# A nanobody against an S-protein homolog from Maleae

The target was an S-protein homolog from Maleae: MKGTILRQFSYSLLLLVFSICPSTSDIFPGKKHFVRVVNDLEAKRLDVHCYSADDVIDRTLSTKGEQLEFEFRSVVNTYWNCSMNSVVGHVEIEAYISEDPLIDECGGVHCIWNAREDGIYLYRIKHSDYVKKYDWIPKPLRVRSIKRNVRP

The starting nanobody, numbered sequentially along its chain like the target, was: QVQLQESGGGLVQAGGSLRLSCAVSGSSFSFSLMGWYRQAPGKQREFVASISYDGLTNYRDSVKGRFTISRDNAKNTVYLQMNSLKPEDTAVYYCNASRIVIVDGAEYTDYWGQGTQVTVSS

Computed backbone of the complex, before any changes:
Amino acid sequence: MKGTILRQFSYSLLLLVFSICPSTSDIFPGKKHFVRVVNDLEAKRLDVHCYSADDVIDRTLSTKGEQLEFEFRSVVNTYWNCSMNSVVGHVEIEAYISEDPLIDECGGVHCIWNAREDGIYLYRIKHSDYVKKYDWIPKPLRVRSIKRNVRP
Amino acid sequence: QVQLQESGGGLVQAGGSLRLSCAVSGSSFSFSLMGWYRQAPGKQREFVASISYDGLTNYRDSVKGRFTISRDNAKNTVYLQMNSLKPEDTAVYYCNASRIVIVDGAEYTDYWGQGTQVTVSS
Repeated sequence: MKGTILRQFSYSLLLLVFSICPSTSDIFPGKKHFVRVVNDLEAKRLDVHCYSADDVIDRTLSTKGEQLEFEFRSVVNTYWNCSMNSVVGHVEIEAYISEDPLIDECGGVHCIWNAREDGIYLYRIKHSDYVKKYDWIPKPLRVRSIKRNVRP
Repeated sequence: QVQLQESGGGLVQAGGSLRLSCAVSGSSFSFSLMGWYRQAPGKQREFVASISYDGLTNYRDSVKGRFTISRDNAKNTVYLQMNSLKPEDTAVYYCNASRIVIVDGAEYTDYWGQGTQVTVSS
């Protein structure tokens, strides 16, 4: 099931409903989790487009250190993908996948992604370190005129 | 009406310390991310530090080891302890509090304080 988020109740309120309802798996609100994307590019903007089955988050991170963080409830089929665009290139990442080894690698309720000049890094909370997970797909280079012998 | 009020700025000698505070009033909920940005004259506003509701921190490289961010969720307040201050830390410091939550669509909240001046003399 892709990450449809039921709005009307807090985690605490859904636990209340859980106490009186027959099916726990269909109404359980999931645990609170976070995706964070950090612009770690030197003097370059980063355009971020994150999406799930039903929801979209867009943000421009204009300078180094700016960040996007969003909160959601994670259930069995929750996922978030994020596409990123900058002058260094573009990339799409799997920023969160419920019940995936990625969650263990994140090491907490935050999955934190740093966009660096040479790729996209995951911050591993329990190790206090970064691991490169994706390379940028570079934009095509604009080649100046290379036909030196064919000048009109 | 949500308001963020910074305090604790001032004039300090290089090598000195300051503690900034930012109190949030008028909010019925806690913010998932609180932080500090700064802006020196003629420069873009830049990120300094952030802290999530559960205490996960992030710092600009140039302040790591010198600055410490903390928050008191019961008081809806964030702090920035600034040690070993340098003239290049001179700026107006702005508090930020944000929460982006997926409920039925994305709900965005993002508030800024009016700033507090920090001046570090050489």

All structures and outcomes described here were computed from models of the interface, not measured.

## The CDR3 tip and the CDR2 turn

The first variant, D104G, removed a CDR3 aspartate that had no consistent contact with the target. Predicted binding was essentially unchanged, and the starting sequence remained the working design. Gly104 grazed target Asp55, and binder Leu56 lost its packing against target Ile112. The aspartate apparently contributed little.

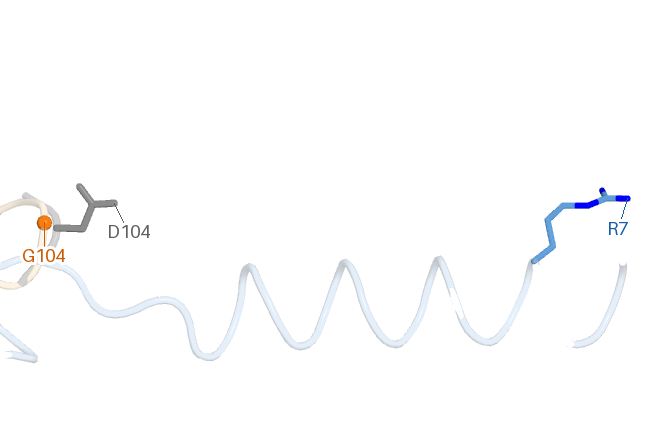
D104G is shown with target Arg7, with the old residue in gray, the new one in orange and the target in blue. Throughout, dashed lines are the polar contacts of just the one model drawn; the discussion ignores those that don't recur across predictions.

D54V replaced a CDR2 aspartate that lightly touched target Val109 and His110. Predicted affinity stayed about the same, and the mutation was not kept. Valine made the same marginal contacts, probably burying too little surface to profit from its hydrophobicity.

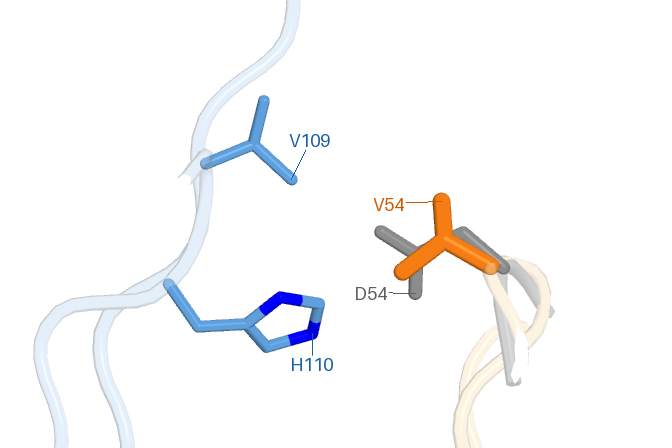
D54V is shown beside target Val109 and His110.

D54P put proline in place of the same aspartate. Predicted binding was reduced. Pro54 rested against target His110, and binder Asp61 gained a salt bridge to target Lys64, but binder Leu33 and Leu56 lost their packing against target Glu69 and Ile112, respectively. Proline's constrained backbone may have shifted the loop at its neighbors' expense.

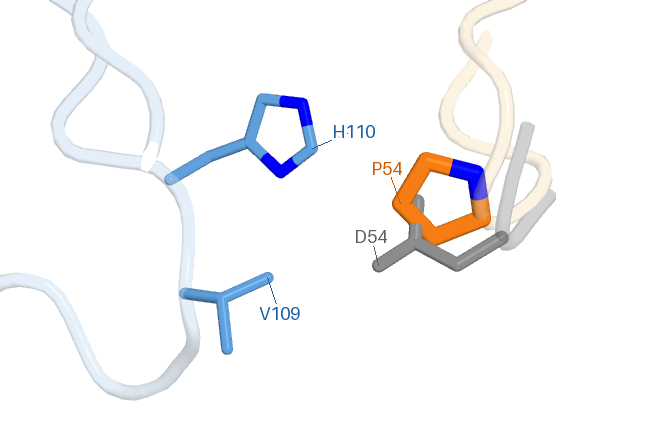
D54P is shown with target Val109 and His110.

## Along the target's strands

I102L altered a CDR3 isoleucine that lay against target Asp55, Ile57, Phe72 and Trp80 and shared a backbone hydrogen bond with target Glu71. Predicted affinity was much lower. The nanobody could no longer be placed reliably, so its new contacts were unknown. Leucine branches farther from the backbone, which may have suited both the packing and the strand pairing less well.

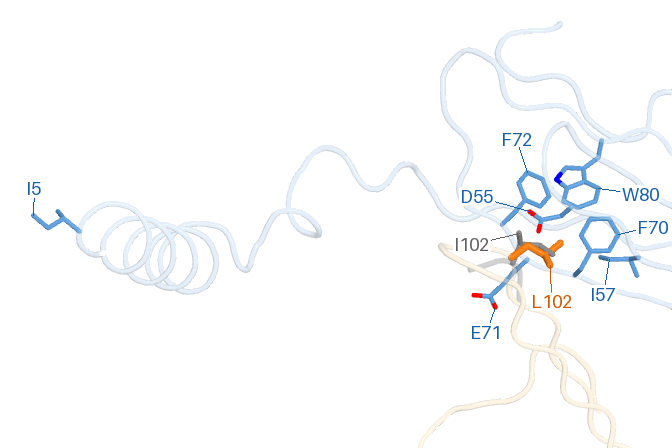
I102L is shown among target Asp55, Ile57, Phe72 and Trp80.

L33I/D54E changed Leu33 in CDR1, which leaned on target Gln67 and Glu69, and Asp54, which skimmed target Val109 and His110. Predicted binding improved, and this variant became the working design. Ile33 kept the leucine's partners, while Glu54 settled against target His110. In the framework, Phe47 gained contact with target Glu66, and Asp61 met target Lys64 but also approached the target's like-charged Glu42. Binder Leu56 lost its packing against target His110 and Ile125. These scattered changes suggested a small reseating of the nanobody, which could not be credited to either mutation alone.

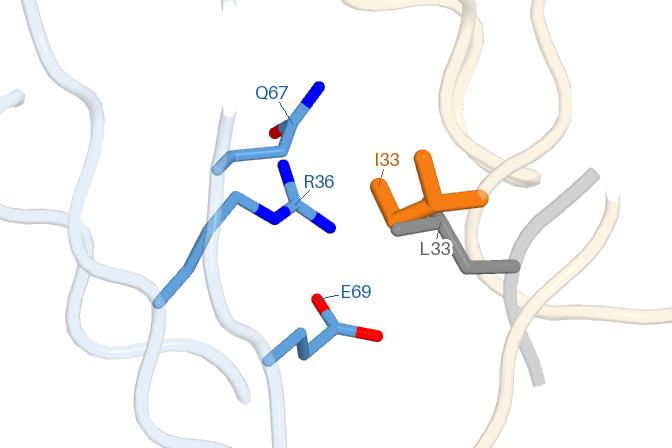
L33I is shown with target Arg36, Gln67 and Glu69.

I100T introduced a hydroxyl in CDR3, where isoleucine lay against target Phe70 and paired its backbone with target Glu71. Predicted affinity fell sharply. Threonine retained both interactions and added a hydrogen bond to the backbone of target Glu69, while binder Asp61 lost its packing against target Lys64. The added bond probably could not repay the loss of nonpolar surface and the cost of stripping water from a hydroxyl.

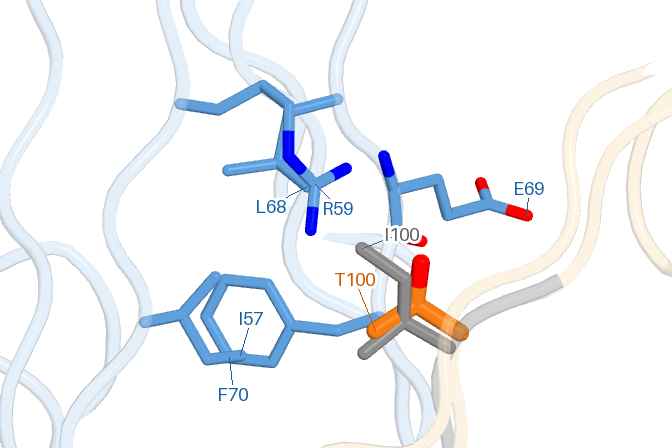
I100T is shown near target Ile57, Glu69 and Phe70.

L56A shortened a CDR2 leucine that by now only brushed target Arg36, Ile112 and Tyr123. Predicted affinity was higher, and the mutation joined the working design. Ala56 kept a faint contact with target Arg36. Binder Tyr108 gained a hydrogen bond to the backbone of target Asp58, although binder Glu54 drew near the negative charge of target Glu69. Removing poorly engaged bulk may have let the other loops settle better.

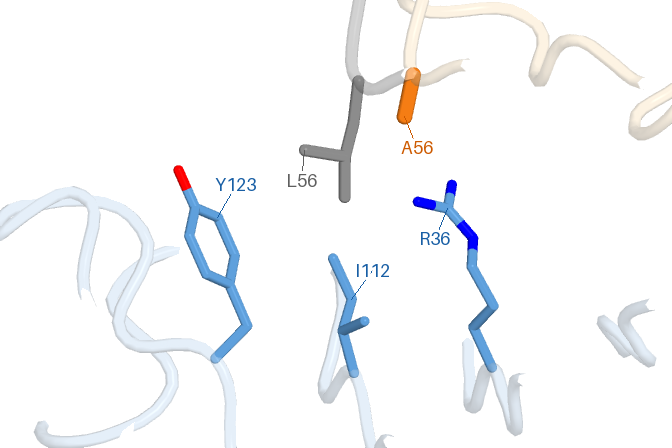
L56A is shown with target Arg36, Ile112 and Tyr123.

## CDR3 beside target Phe70 and Glu71

R99K exchanged a CDR3 arginine that formed a salt bridge with target Glu71 while lying near the positive charge of target Lys32. Predicted binding was greatly reduced. Lysine scarcely reached Glu71, and the salt bridge disappeared. Charge alone seemed insufficient without arginine's length and broad guanidinium group.

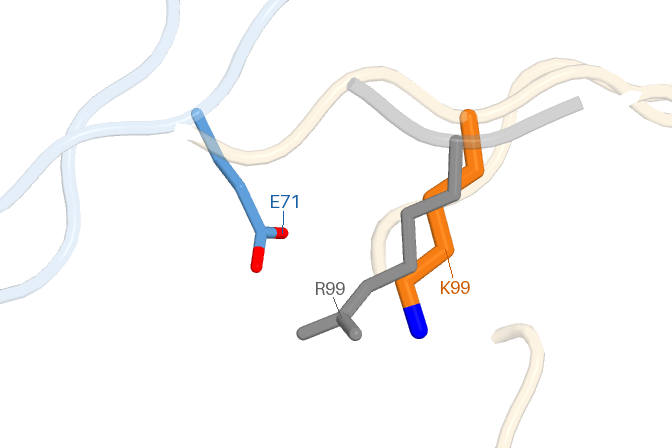
R99K is shown with target Glu71.

I102V trimmed one carbon from the isoleucine that contacted target Asp55, Ile57, Phe72 and Trp80. The variant had higher predicted affinity and became the working design. Valine gave up Phe72 but kept the other partners and the backbone bond to target Glu71, and the backbone of binder Gly105 regained a hydrogen bond to target Asp55 seen in the starting design. Like isoleucine, valine is β-branched and favors an extended backbone, and its smaller size may have let the loop sit closer.

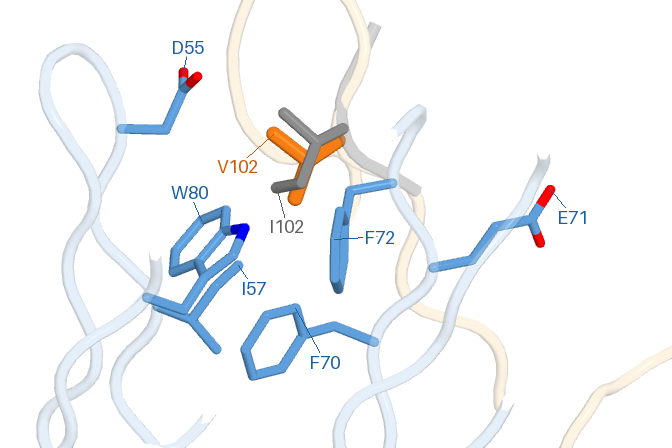
I102V is shown among target Asp55, Ile57, Phe72 and Trp80.

R99L substituted a nonpolar side chain for the arginine paired with target Glu71. Predicted affinity dropped steeply, and no dependable binding geometry emerged. Leucine cannot form a salt bridge, so this result, like the one for lysine, pointed to the importance of that pairing.

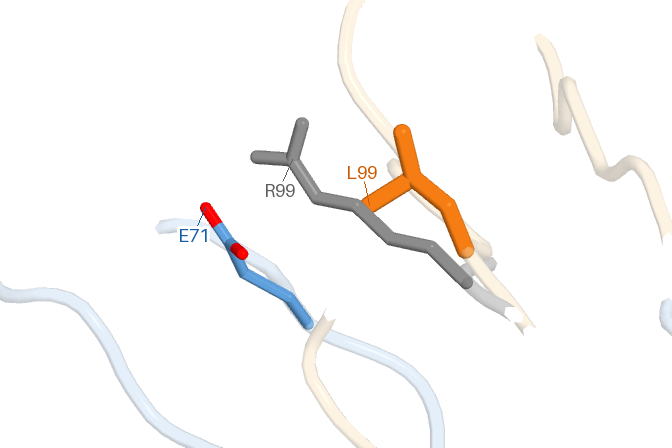
R99L is shown beside target Glu71.

I100M placed an unbranched, flexible side chain where isoleucine met target Phe70. The result was a large reduction in predicted binding, with an arrangement too uncertain to interpret. Taken with threonine, methionine suggested that this position needed both hydrophobicity and a compact, branched shape.

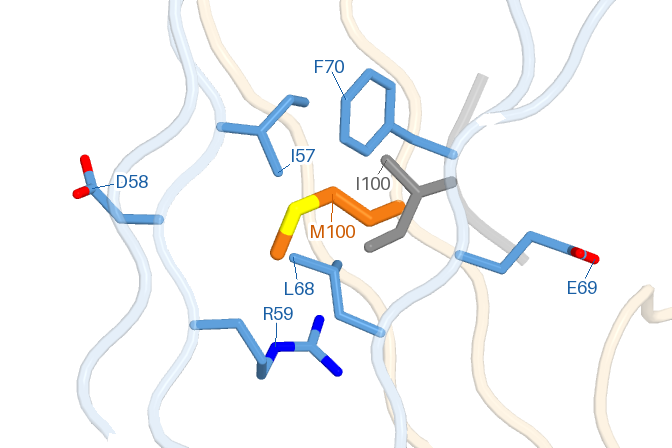
I100M is overlaid on the earlier design's pose near target Ile57, Arg59 and Phe70.

## Around target Gln67 and the adjoining CDR3 site

S52Y enlarged a CDR2 serine that made only glancing contact with target Arg36. Predicted affinity was far lower. Tyrosine lay against target Arg36, Gln67 and Glu69, and binder Glu54 was no longer close to target Glu69. These apparently favorable changes did not explain the loss.

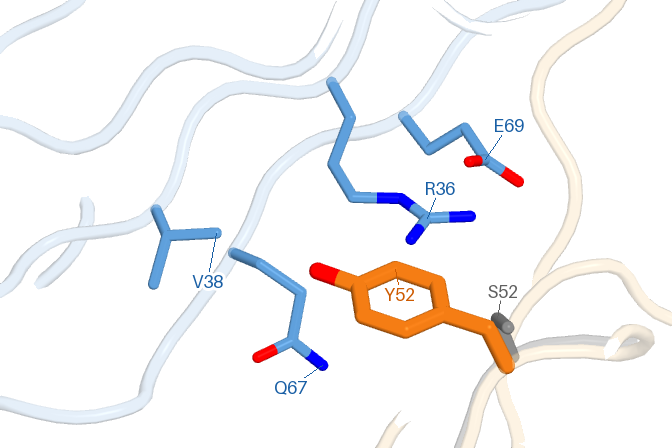
S52Y is shown with target Arg36, Val38, Gln67 and Glu69.

I33V/V102I shortened the CDR1 residue touching target Gln67 and Glu69 and restored isoleucine where valine met target Asp55, Ile57 and Trp80. Predicted binding was severely reduced, and the complex could not be modelled with confidence. The variant differed only by I33V from the earlier working design that carried Ala56 and Ile102. That comparison implicated Val33, perhaps too short to maintain the CDR1 packing, on top of the forfeited benefit of Val102.

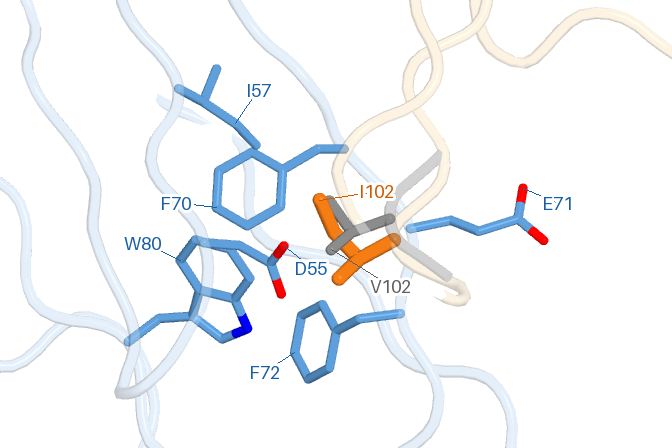
V102I is shown among target Asp55, Ile57, Phe72 and Trp80.

I100K brought a positive charge to the site where isoleucine contacted target Phe70. Predicted affinity was much lower, and the nanobody's placement was unresolved. A long, charged side chain was probably a poor match for the aromatic surface, consistent with the other substitutions here.

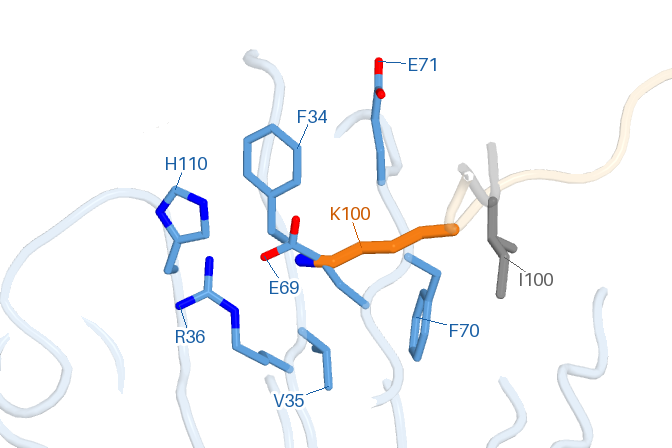
I100K is overlaid on the earlier design's pose with target Glu69, Phe70 and Glu71.

S50R replaced a CDR2 serine that hydrogen-bonded to target Gln67. A large loss of predicted affinity followed, leaving no trustworthy model of the contacts. Arginine may have been too bulky for a site where a short hydroxyl side chain already reached its partner.

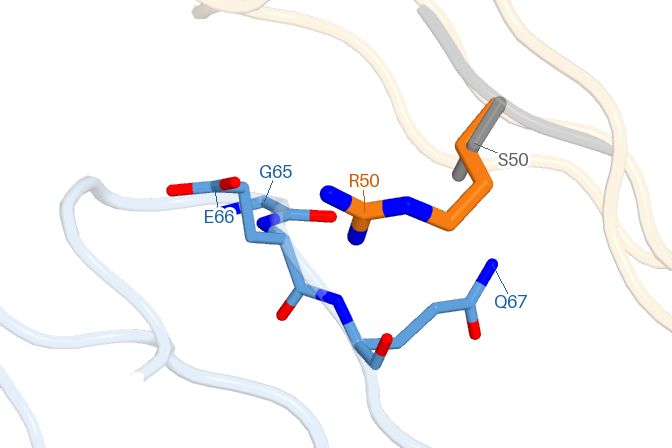
S50R is overlaid on the earlier design's pose beside target Gly65, Glu66 and Gln67.

V102K put lysine where valine nestled against target Asp55, Ile57 and Trp80. Predicted binding was strongly reduced, and no orientation was convincing. Although Asp55 offered a possible charge partner, lysine probably fitted the largely hydrophobic site poorly and, like leucine, lacked β-branching.

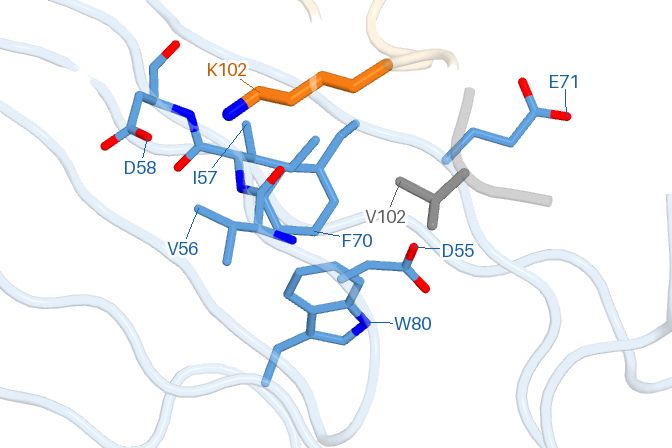
V102K is overlaid on the earlier design's pose near target Asp55, Ile57 and Trp80.

D104S changed the CDR3 aspartate that had no lasting target partner. Predicted affinity was about the same, so the working design was retained. Serine only grazed target Asp55, as glycine had, again suggesting a peripheral position.

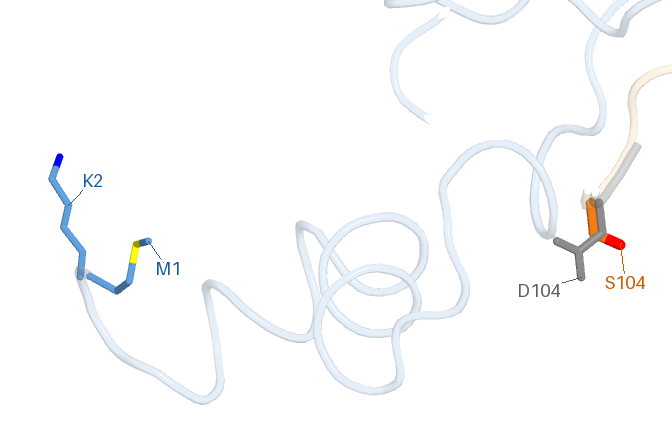
D104S is shown with target Met1 and Lys2.

## The interface as a whole

The best design carried L33I/D54E/L56A/I102V, with a confidently modelled interface and much higher predicted affinity than the start.

Its sequence was: QVQLQESGGGLVQAGGSLRLSCAVSGSSFSFSIMGWYRQAPGKQREFVASISYEGATNYRDSVKGRFTISRDNAKNTVYLQMNSLKPEDTAVYYCNASRIVVVDGAEYTDYWGQGTQVTVSS

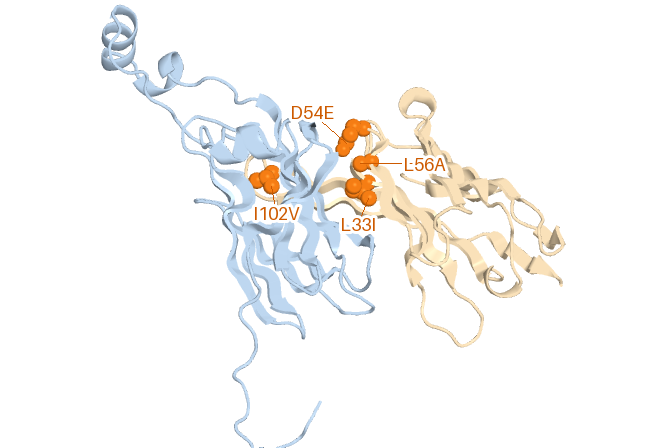
The final complex is shown with the target in pale blue, the nanobody in pale orange and the side chains that differ from the start as orange spheres.

The predictions favored a CDR3 that paired its backbone with the target strand at Glu71 and presented closely fitted side chains. These were arginine at binder position 99 for the salt bridge to Glu71, isoleucine at 100 against target Phe70, and a small β-branched residue at 102, preferably valine, against target Asp55, Ile57 and Trp80. Binder Val101, Gly105 and Tyr108 extended this contact.

Around target Gln67, the favored binder combination was Ile33 with small serines at 50 and 52, accompanied by Ala56 and by Glu54, which formed a salt bridge with target Arg36 in the final model. Binder Tyr37, Phe47, Asn58 and Asp61 engaged the target from Lys64 to Gln67, but were never varied. Binder position 104 tolerated glycine and serine.

The predictions argued against bulky residues at binder positions 50 and 52, proline at 54, valine at 33, and leucine or lysine at 102. They also disfavored every replacement tried for Arg99 and Ile100, even those that preserved charge or hydrophobicity.